Designing a minibinder for a bacterial endonuclease domain-containing protein

Target sequence: MNKKYIQVARKLRKELTPAEKLVWQHLRRKQLLGLKFRRQAPIGKYIVDFACFEKRLVIEIDGGQHAEDIKEKDEERDEFLRQQGFKVFRFWNVDVYKNIRGVLESVVDYLSLPSP

Starting binder sequence: QEDLSDFSEEEKEEIERLFIKAREVQIAMTYPAKGDYKKAARILLKKAREDPEMLALMDFMVSYPKFYAEFFDDDEFEFIKKLVEKVMAEQ

Folding the sequences together gives this model.
Amino acid sequence: MNKKYIQVARKLRKELTPAEKLVWQHLRRKQLLGLKFRRQAPIGKYIVDFACFEKRLVIEIDGGQHAEDIKEKDEERDEFLRQQGFKVFRFWNVDVYKNIRGVLESVVDYLSLPSP
Amino acid sequence: QEDLSDFSEEEKEEIERLFIKAREVQIAMTYPAKGDYKKAARILLKKAREDPEMLALMDFMVSYPKFYAEFFDDDEFEFIKKLVEKVMAEQ
Repeated sequence: MNKKYIQVARKLRKELTPAEKLVWQHLRRKQLLGLKFRRQAPIGKYIVDFACFEKRLVIEIDGGQHAEDIKEKDEERDEFLRQQGFKVFRFWNVDVYKNIRGVLESVVDYLSLPSP
Repeated sequence: QEDLSDFSEEEKEEIERLFIKAREVQIAMTYPAKGDYKKAARILLKKAREDPEMLALMDFMVSYPKFYAEFFDDDEFEFIKKLVEKVMAEQ
């Protein structure tokens, strides 16, 4: 019966935040500069929200929590990602909701910077 | 919540197992960089060969992609479809 597989998809969708859905709608199908982005990408022991491996770029969407232990974990994660050669963008959920265009432009501007 | 009211307790347990397997497909399809499909293929072929529930789930995903379009792009569905066809041909 196909009902169980449809219900599995519904459960997966409930784990997506509105901000993650909005960002993915603009990244999917190579919409951003023809680049392939992947969701829930494993890099070492971490799972990142979005990654473009061709450009070694990570995009993380944060819920705005600033607890000390969360801040410390973010620093360890970001340091690991940078050591692997990734540029890490972190955007607040509220910035995604308020200004998805600005979020995407920040990424595009970075990718458009002149080479040294 | 009410979408689960039609499922038996056994079916709810099956849905939870399938949910975990669906996450495994997502993770496998995100492996990086040049040649990243080779790693995804190795992982997913092993799982599909060893686990009939995994194969059935993957087959559903590629047969009815509209239900999983928020998680996979068109090229990823085509890749998974080729893996499903390969395992089914082996059986």

The site spans the target's N-terminal helix, loops bearing R13, R29 and K36 to Q40, and a patch around P42 and F53. Many of its side chains are positively charged.

All structures and binding effects here are computed and would need experimental testing. Mutations are always in the binder, and each variant is compared with the reference, the best design so far.

Q: What do E14R in helix 1 and L57Q in helix 3 do?

A: The predicted effect is strongly negative, with no reliable pose. Binder E14 forms a salt bridge with target K4, and L57 packs against target Y5. Charge repulsion and lost hydrophobic contact are both plausible causes.

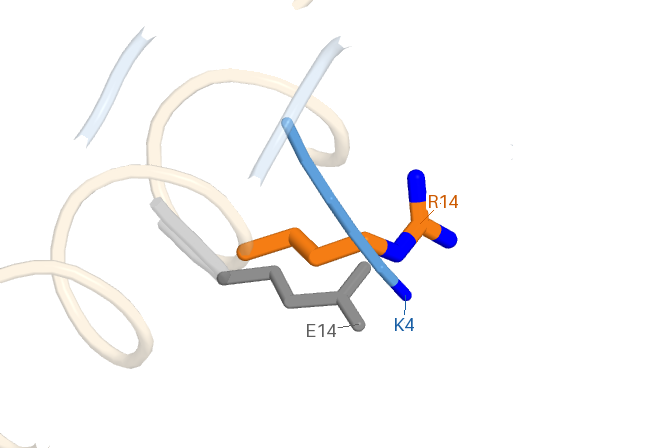
E14R near target K4, overlaid on the earlier design's pose, with the old side chain gray, the new orange and target residues blue. Only one of the repeated predictions is pictured each time, with dashes for its possible hydrogen bonds; only those that persist from model to model count as bonds in the text.

Q: How do E16N and F19Y in helix 1 fare?

A: They are predicted to be tolerated, and the reference stays. Binder N16 gives up the salt bridge to target K11, while Y19 keeps the ring's packing and adds a hydrogen bond to target E15, perhaps compensating.

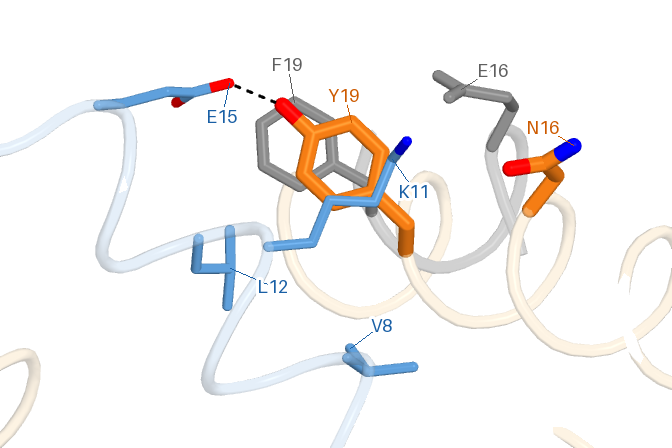
F19Y and E16N with target V8, K11, L12 and E15.

Q: What about A33Y in a loop, with Y68V in helix 4?

A: This variant comes out behind in the prediction, and its placement is uncertain. Binder A33 only grazes target F53, but Y68 packs on target A9 and L12 and hydrogen-bonds to the helix backbone. Valine lacks both the reach and the hydroxyl.

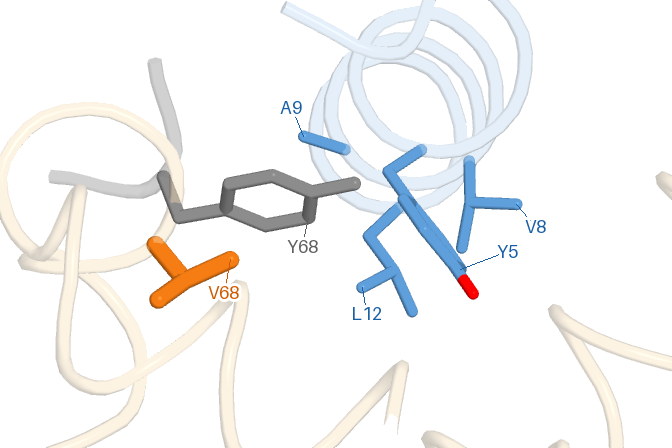
Y68V with target Y5, V8, A9 and L12.

Q: What follows from Y37R in helix 2 and L57F?

A: The modelled interaction gets weaker, without a dependable pose. Arginine may be unwelcome near target K36 and R38, which binder Y37 skims, and phenylalanine may fit target Y5 less well than leucine.

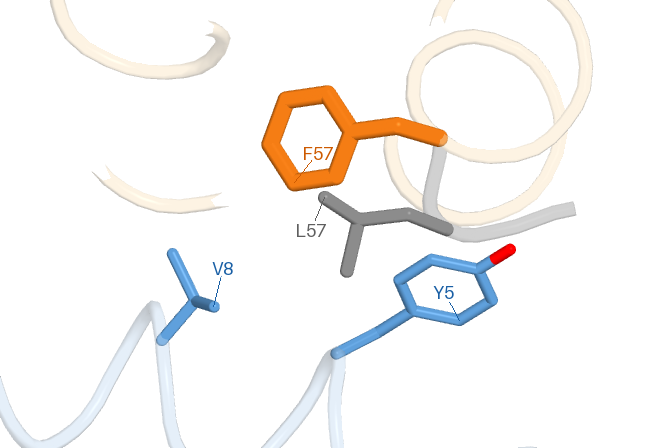
L57F with target Y5 and V8.

Q: How do F67E and E70F in helix 4 compare?

A: The pair comes out ahead in the prediction and becomes the reference. Binder E67 still touches target I6. F70 trades a salt bridge with target R13 for packing against R13, L16, R39 and Q40. These long side chains offer carbon-rich surfaces that may suit a ring, though neither mutation is tested alone.

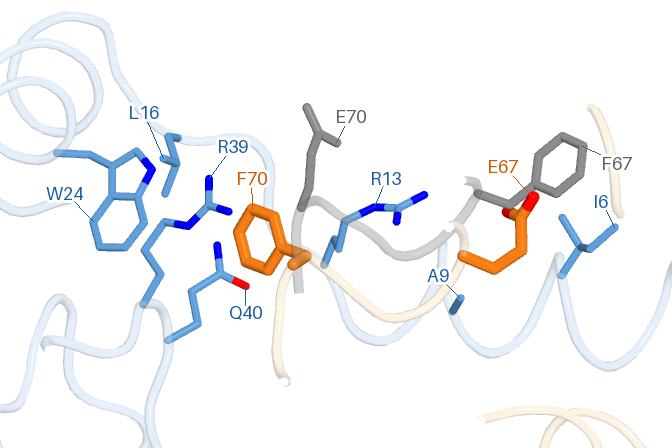
E70F and F67E with target I6, R13, L16, R39 and Q40.

Q: What happens with E14Q and T30F in helix 1?

A: The predicted effect is negative. Binder Q14 replaces the salt bridge to target K4 with a hydrogen bond. F30 adds packing on target R38 and A41, but binder A33 loses target F53. The added bulk may not repay the lost charge pairing.

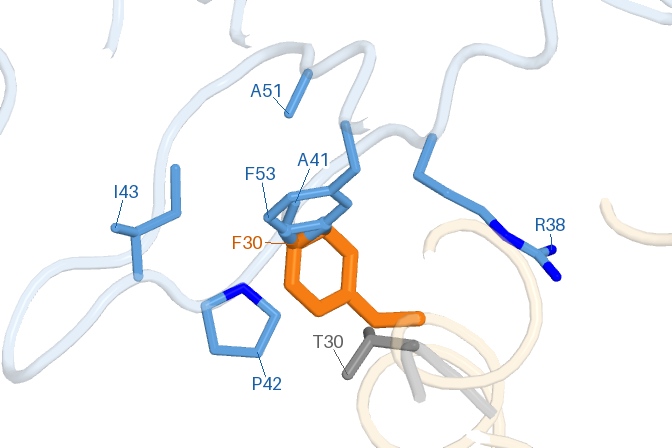
T30F with target R38, A41, P42 and F53.

Q: And I15V in helix 1, with F70E?

A: The modelled interaction weakens. Binder V15 keeps isoleucine's contacts with target K4 and Q7. E70 makes backbone hydrogen bonds but no longer packs on target L16 or Q40, suggesting that the ring's coverage matters.

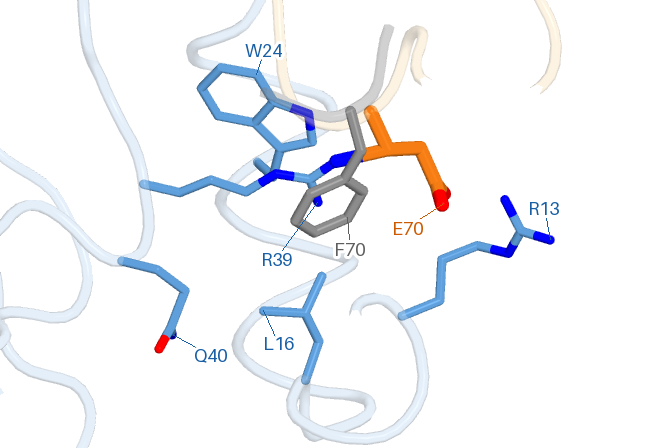
F70E with target R13, L16, W24, R39 and Q40.

Q: What do E11S and L18R in helix 1 bring?

A: They are predicted to be very damaging, and no clear pose emerges. Serine shortens a side chain that rests on target K4. Arginine puts charge where binder L18 meets target Y5 and V8, probably a poor match for that hydrophobic surface.

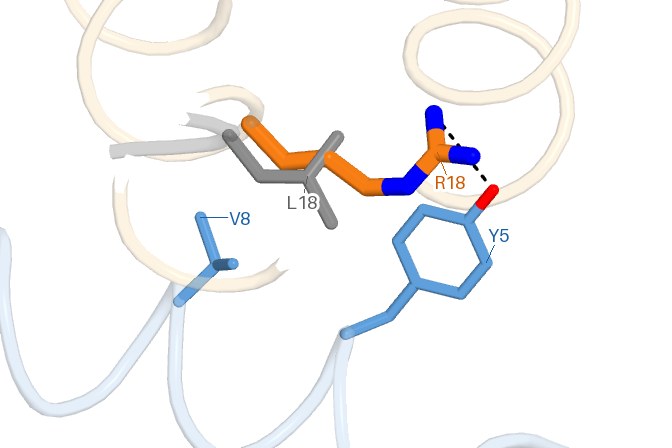
L18R with target Y5 and V8.

Q: How does F70E fare alongside I27S in helix 1?

A: It comes out behind in the prediction. Binder S27 loses isoleucine's packing on target P42. E70 regains its salt bridge with target R13 but gives up the ring's broader contact. Either loss of nonpolar surface could be responsible.

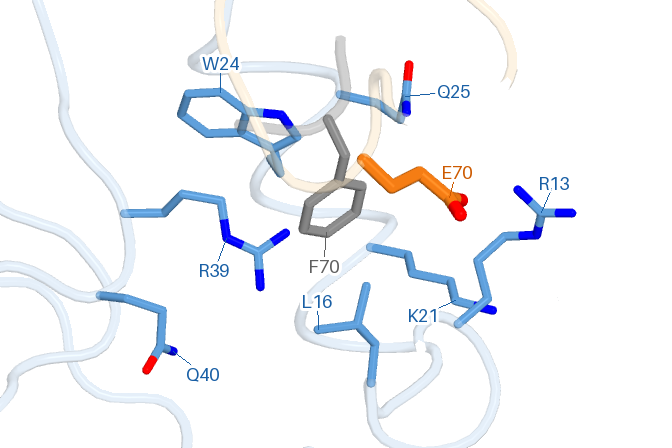
F70E with target R13, L16, R39 and Q40.

Q: What about the loop mutations A33S and Y64N?

A: The prediction is essentially unchanged, so the reference stays. Binder S33 drops alanine's contact with target F53, and N64 loses tyrosine's glancing touch on target N2. Both contacts seem peripheral in this design.

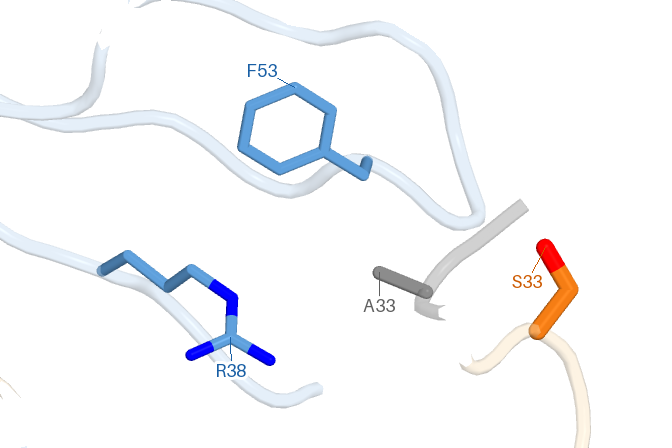
A33S with target R38 and F53.

Q: What is the effect of M29Y in helix 1 and F71V in helix 4?

A: The modelled interaction gets weaker. Binder Y29 makes a backbone hydrogen bond to target R38, and V71 makes one to target R39. However, valine keeps only the target L12 side of phenylalanine's packing and loses R13, so it may be too small.

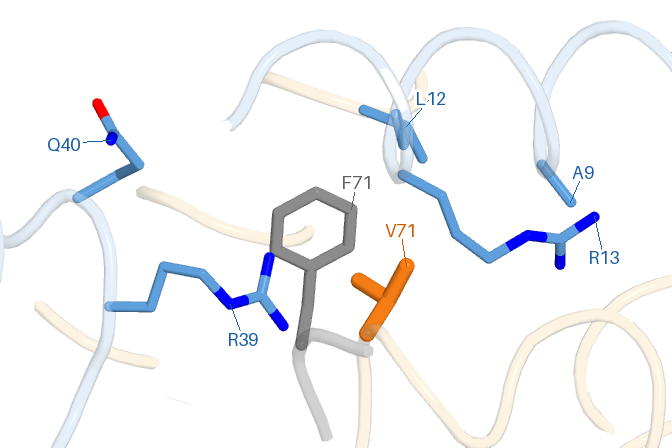
F71V with target L12, R13 and R39.

Q: How do A56G in helix 3 and D73Y in a loop fare?

A: They are predicted to be highly advantageous and form the new reference. Binder position 56 hardly reaches target Y5 either way. Y73 gives up a salt bridge to target K36, but still packs against it and hydrogen-bonds to the backbone of target F37. That makes tyrosine the likelier contributor, although glycine could help indirectly.

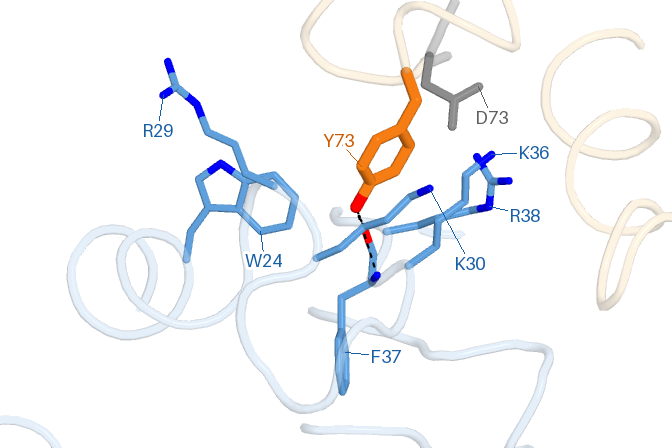
D73Y with target K36, F37 and R38.

Q: What does F19Y do when paired with A33N?

A: The predicted effect is negative. Binder Y19 still packs on target K11 and L12, and position 33 still just brushes target E54. Elsewhere, binder R23 and Q26 lose contacts with target P42 and Q40. The mutated residues' own contacts do not explain the result.

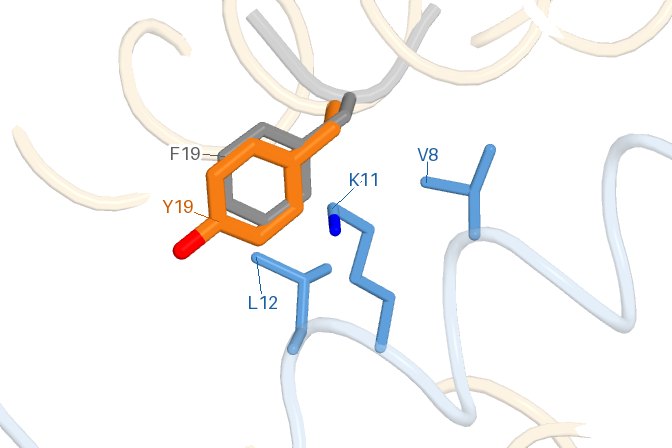
F19Y with target V8, K11 and L12.

Q: What comes of I27D with F71Y?

A: The variant falls far behind in the prediction, with no trustworthy pose. Aspartate puts charge where binder I27 covers the nonpolar target P42, and tyrosine adds a hydroxyl where F71 meets target L12 and R13. Either could disturb the packing.

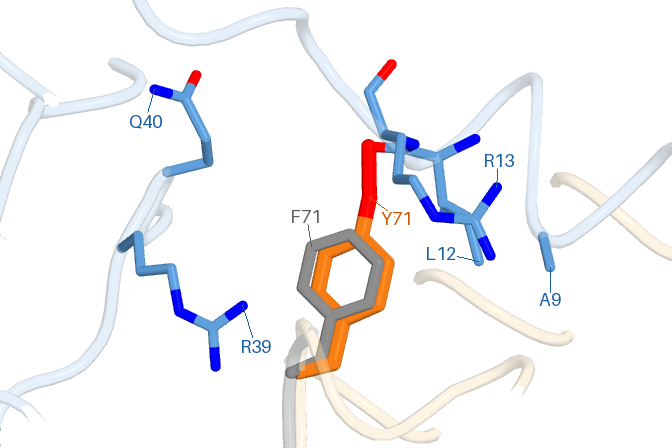
F71Y with target A9, L12, R13 and R39.

Q: How about E14K and L18K?

A: They are predicted to be damaging. Both binder lysines keep their predecessors' packing partners, but the salt bridge to target K4 disappears. Placing positive charges beside that lysine, and against target Y5 and V8, is probably unfavorable.

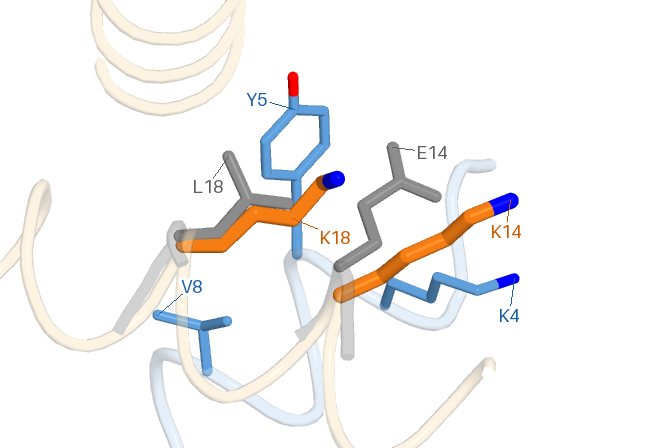
L18K and E14K with target K4, Y5 and V8.

Q: What happens with Y64H and Y73D?

A: The modelled interaction gets much weaker. Binder H64 loses the hydrogen bond that Y64 now makes to target N2. D73 restores a salt bridge to target K36 but loses the packing there and the bond to F37, while binder D75 loses its own bridge to K36. This again suggests that tyrosine suits position 73.

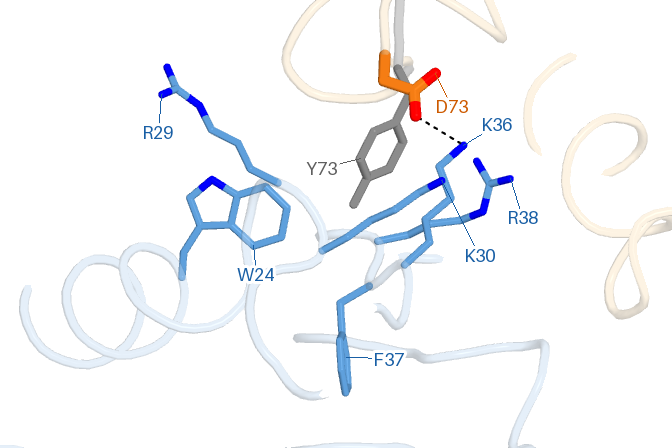
Y73D with target K36, F37 and R38.

Q: What do Y68N and F71Q do together?

A: The predicted effect is strongly negative. Binder N68 loses tyrosine's packing and backbone hydrogen bonds along the target helix, and Q71 leaves target L12 and R13 for R39. Smaller polar side chains seem unable to replace these rings.

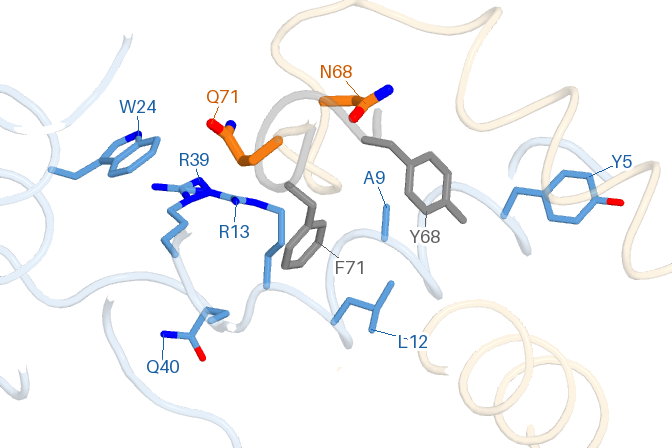
F71Q and Y68N with target Y5, A9, L12, R13 and R39.

The best design carries A56G, F67E, E70F and D73Y. It comes out far ahead of the start in the prediction, with a confidently modelled interface.

Final binder sequence: QEDLSDFSEEEKEEIERLFIKAREVQIAMTYPAKGDYKKAARILLKKAREDPEMLGLMDFMVSYPKEYAFFFYDDEFEFIKKLVEKVMAEQ

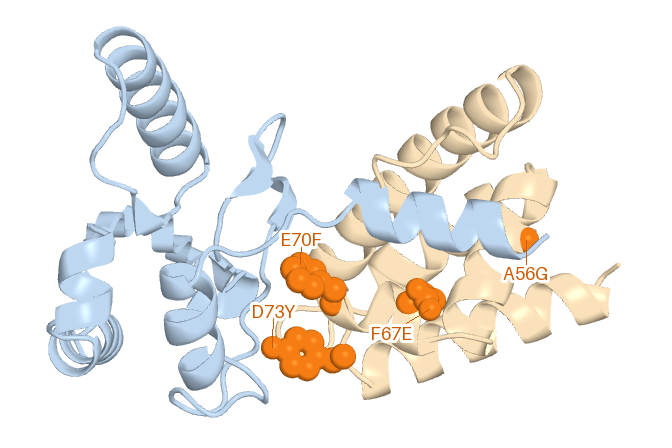
The final complex, with the target pale blue, the binder pale orange and side chains that differ from the start as orange spheres.

Because mutations come in pairs, preferences at single positions remain inferences. The predictions favor aromatic binder residues in and just after helix 4: Y68 against the target's N-terminal helix, F70 across target R13, L16, R39 and Q40, F71 on target L12 and R13, and Y73 at target K36 and F37. They also favor keeping hydrophobic L18 and L57 on target Y5, and I27 on target P42.

Acidic residues appear useful in selected places, notably binder E14 opposite target K4, while D75 and E76 pair with target K36 in the final model. At binder positions 70 and 73, however, designs with rings outrank those with acids, despite the basic surroundings. The predictions discourage positive charge near target K4, polar or charged replacements at binder positions 18 and 27, and smaller side chains at 68 and 71.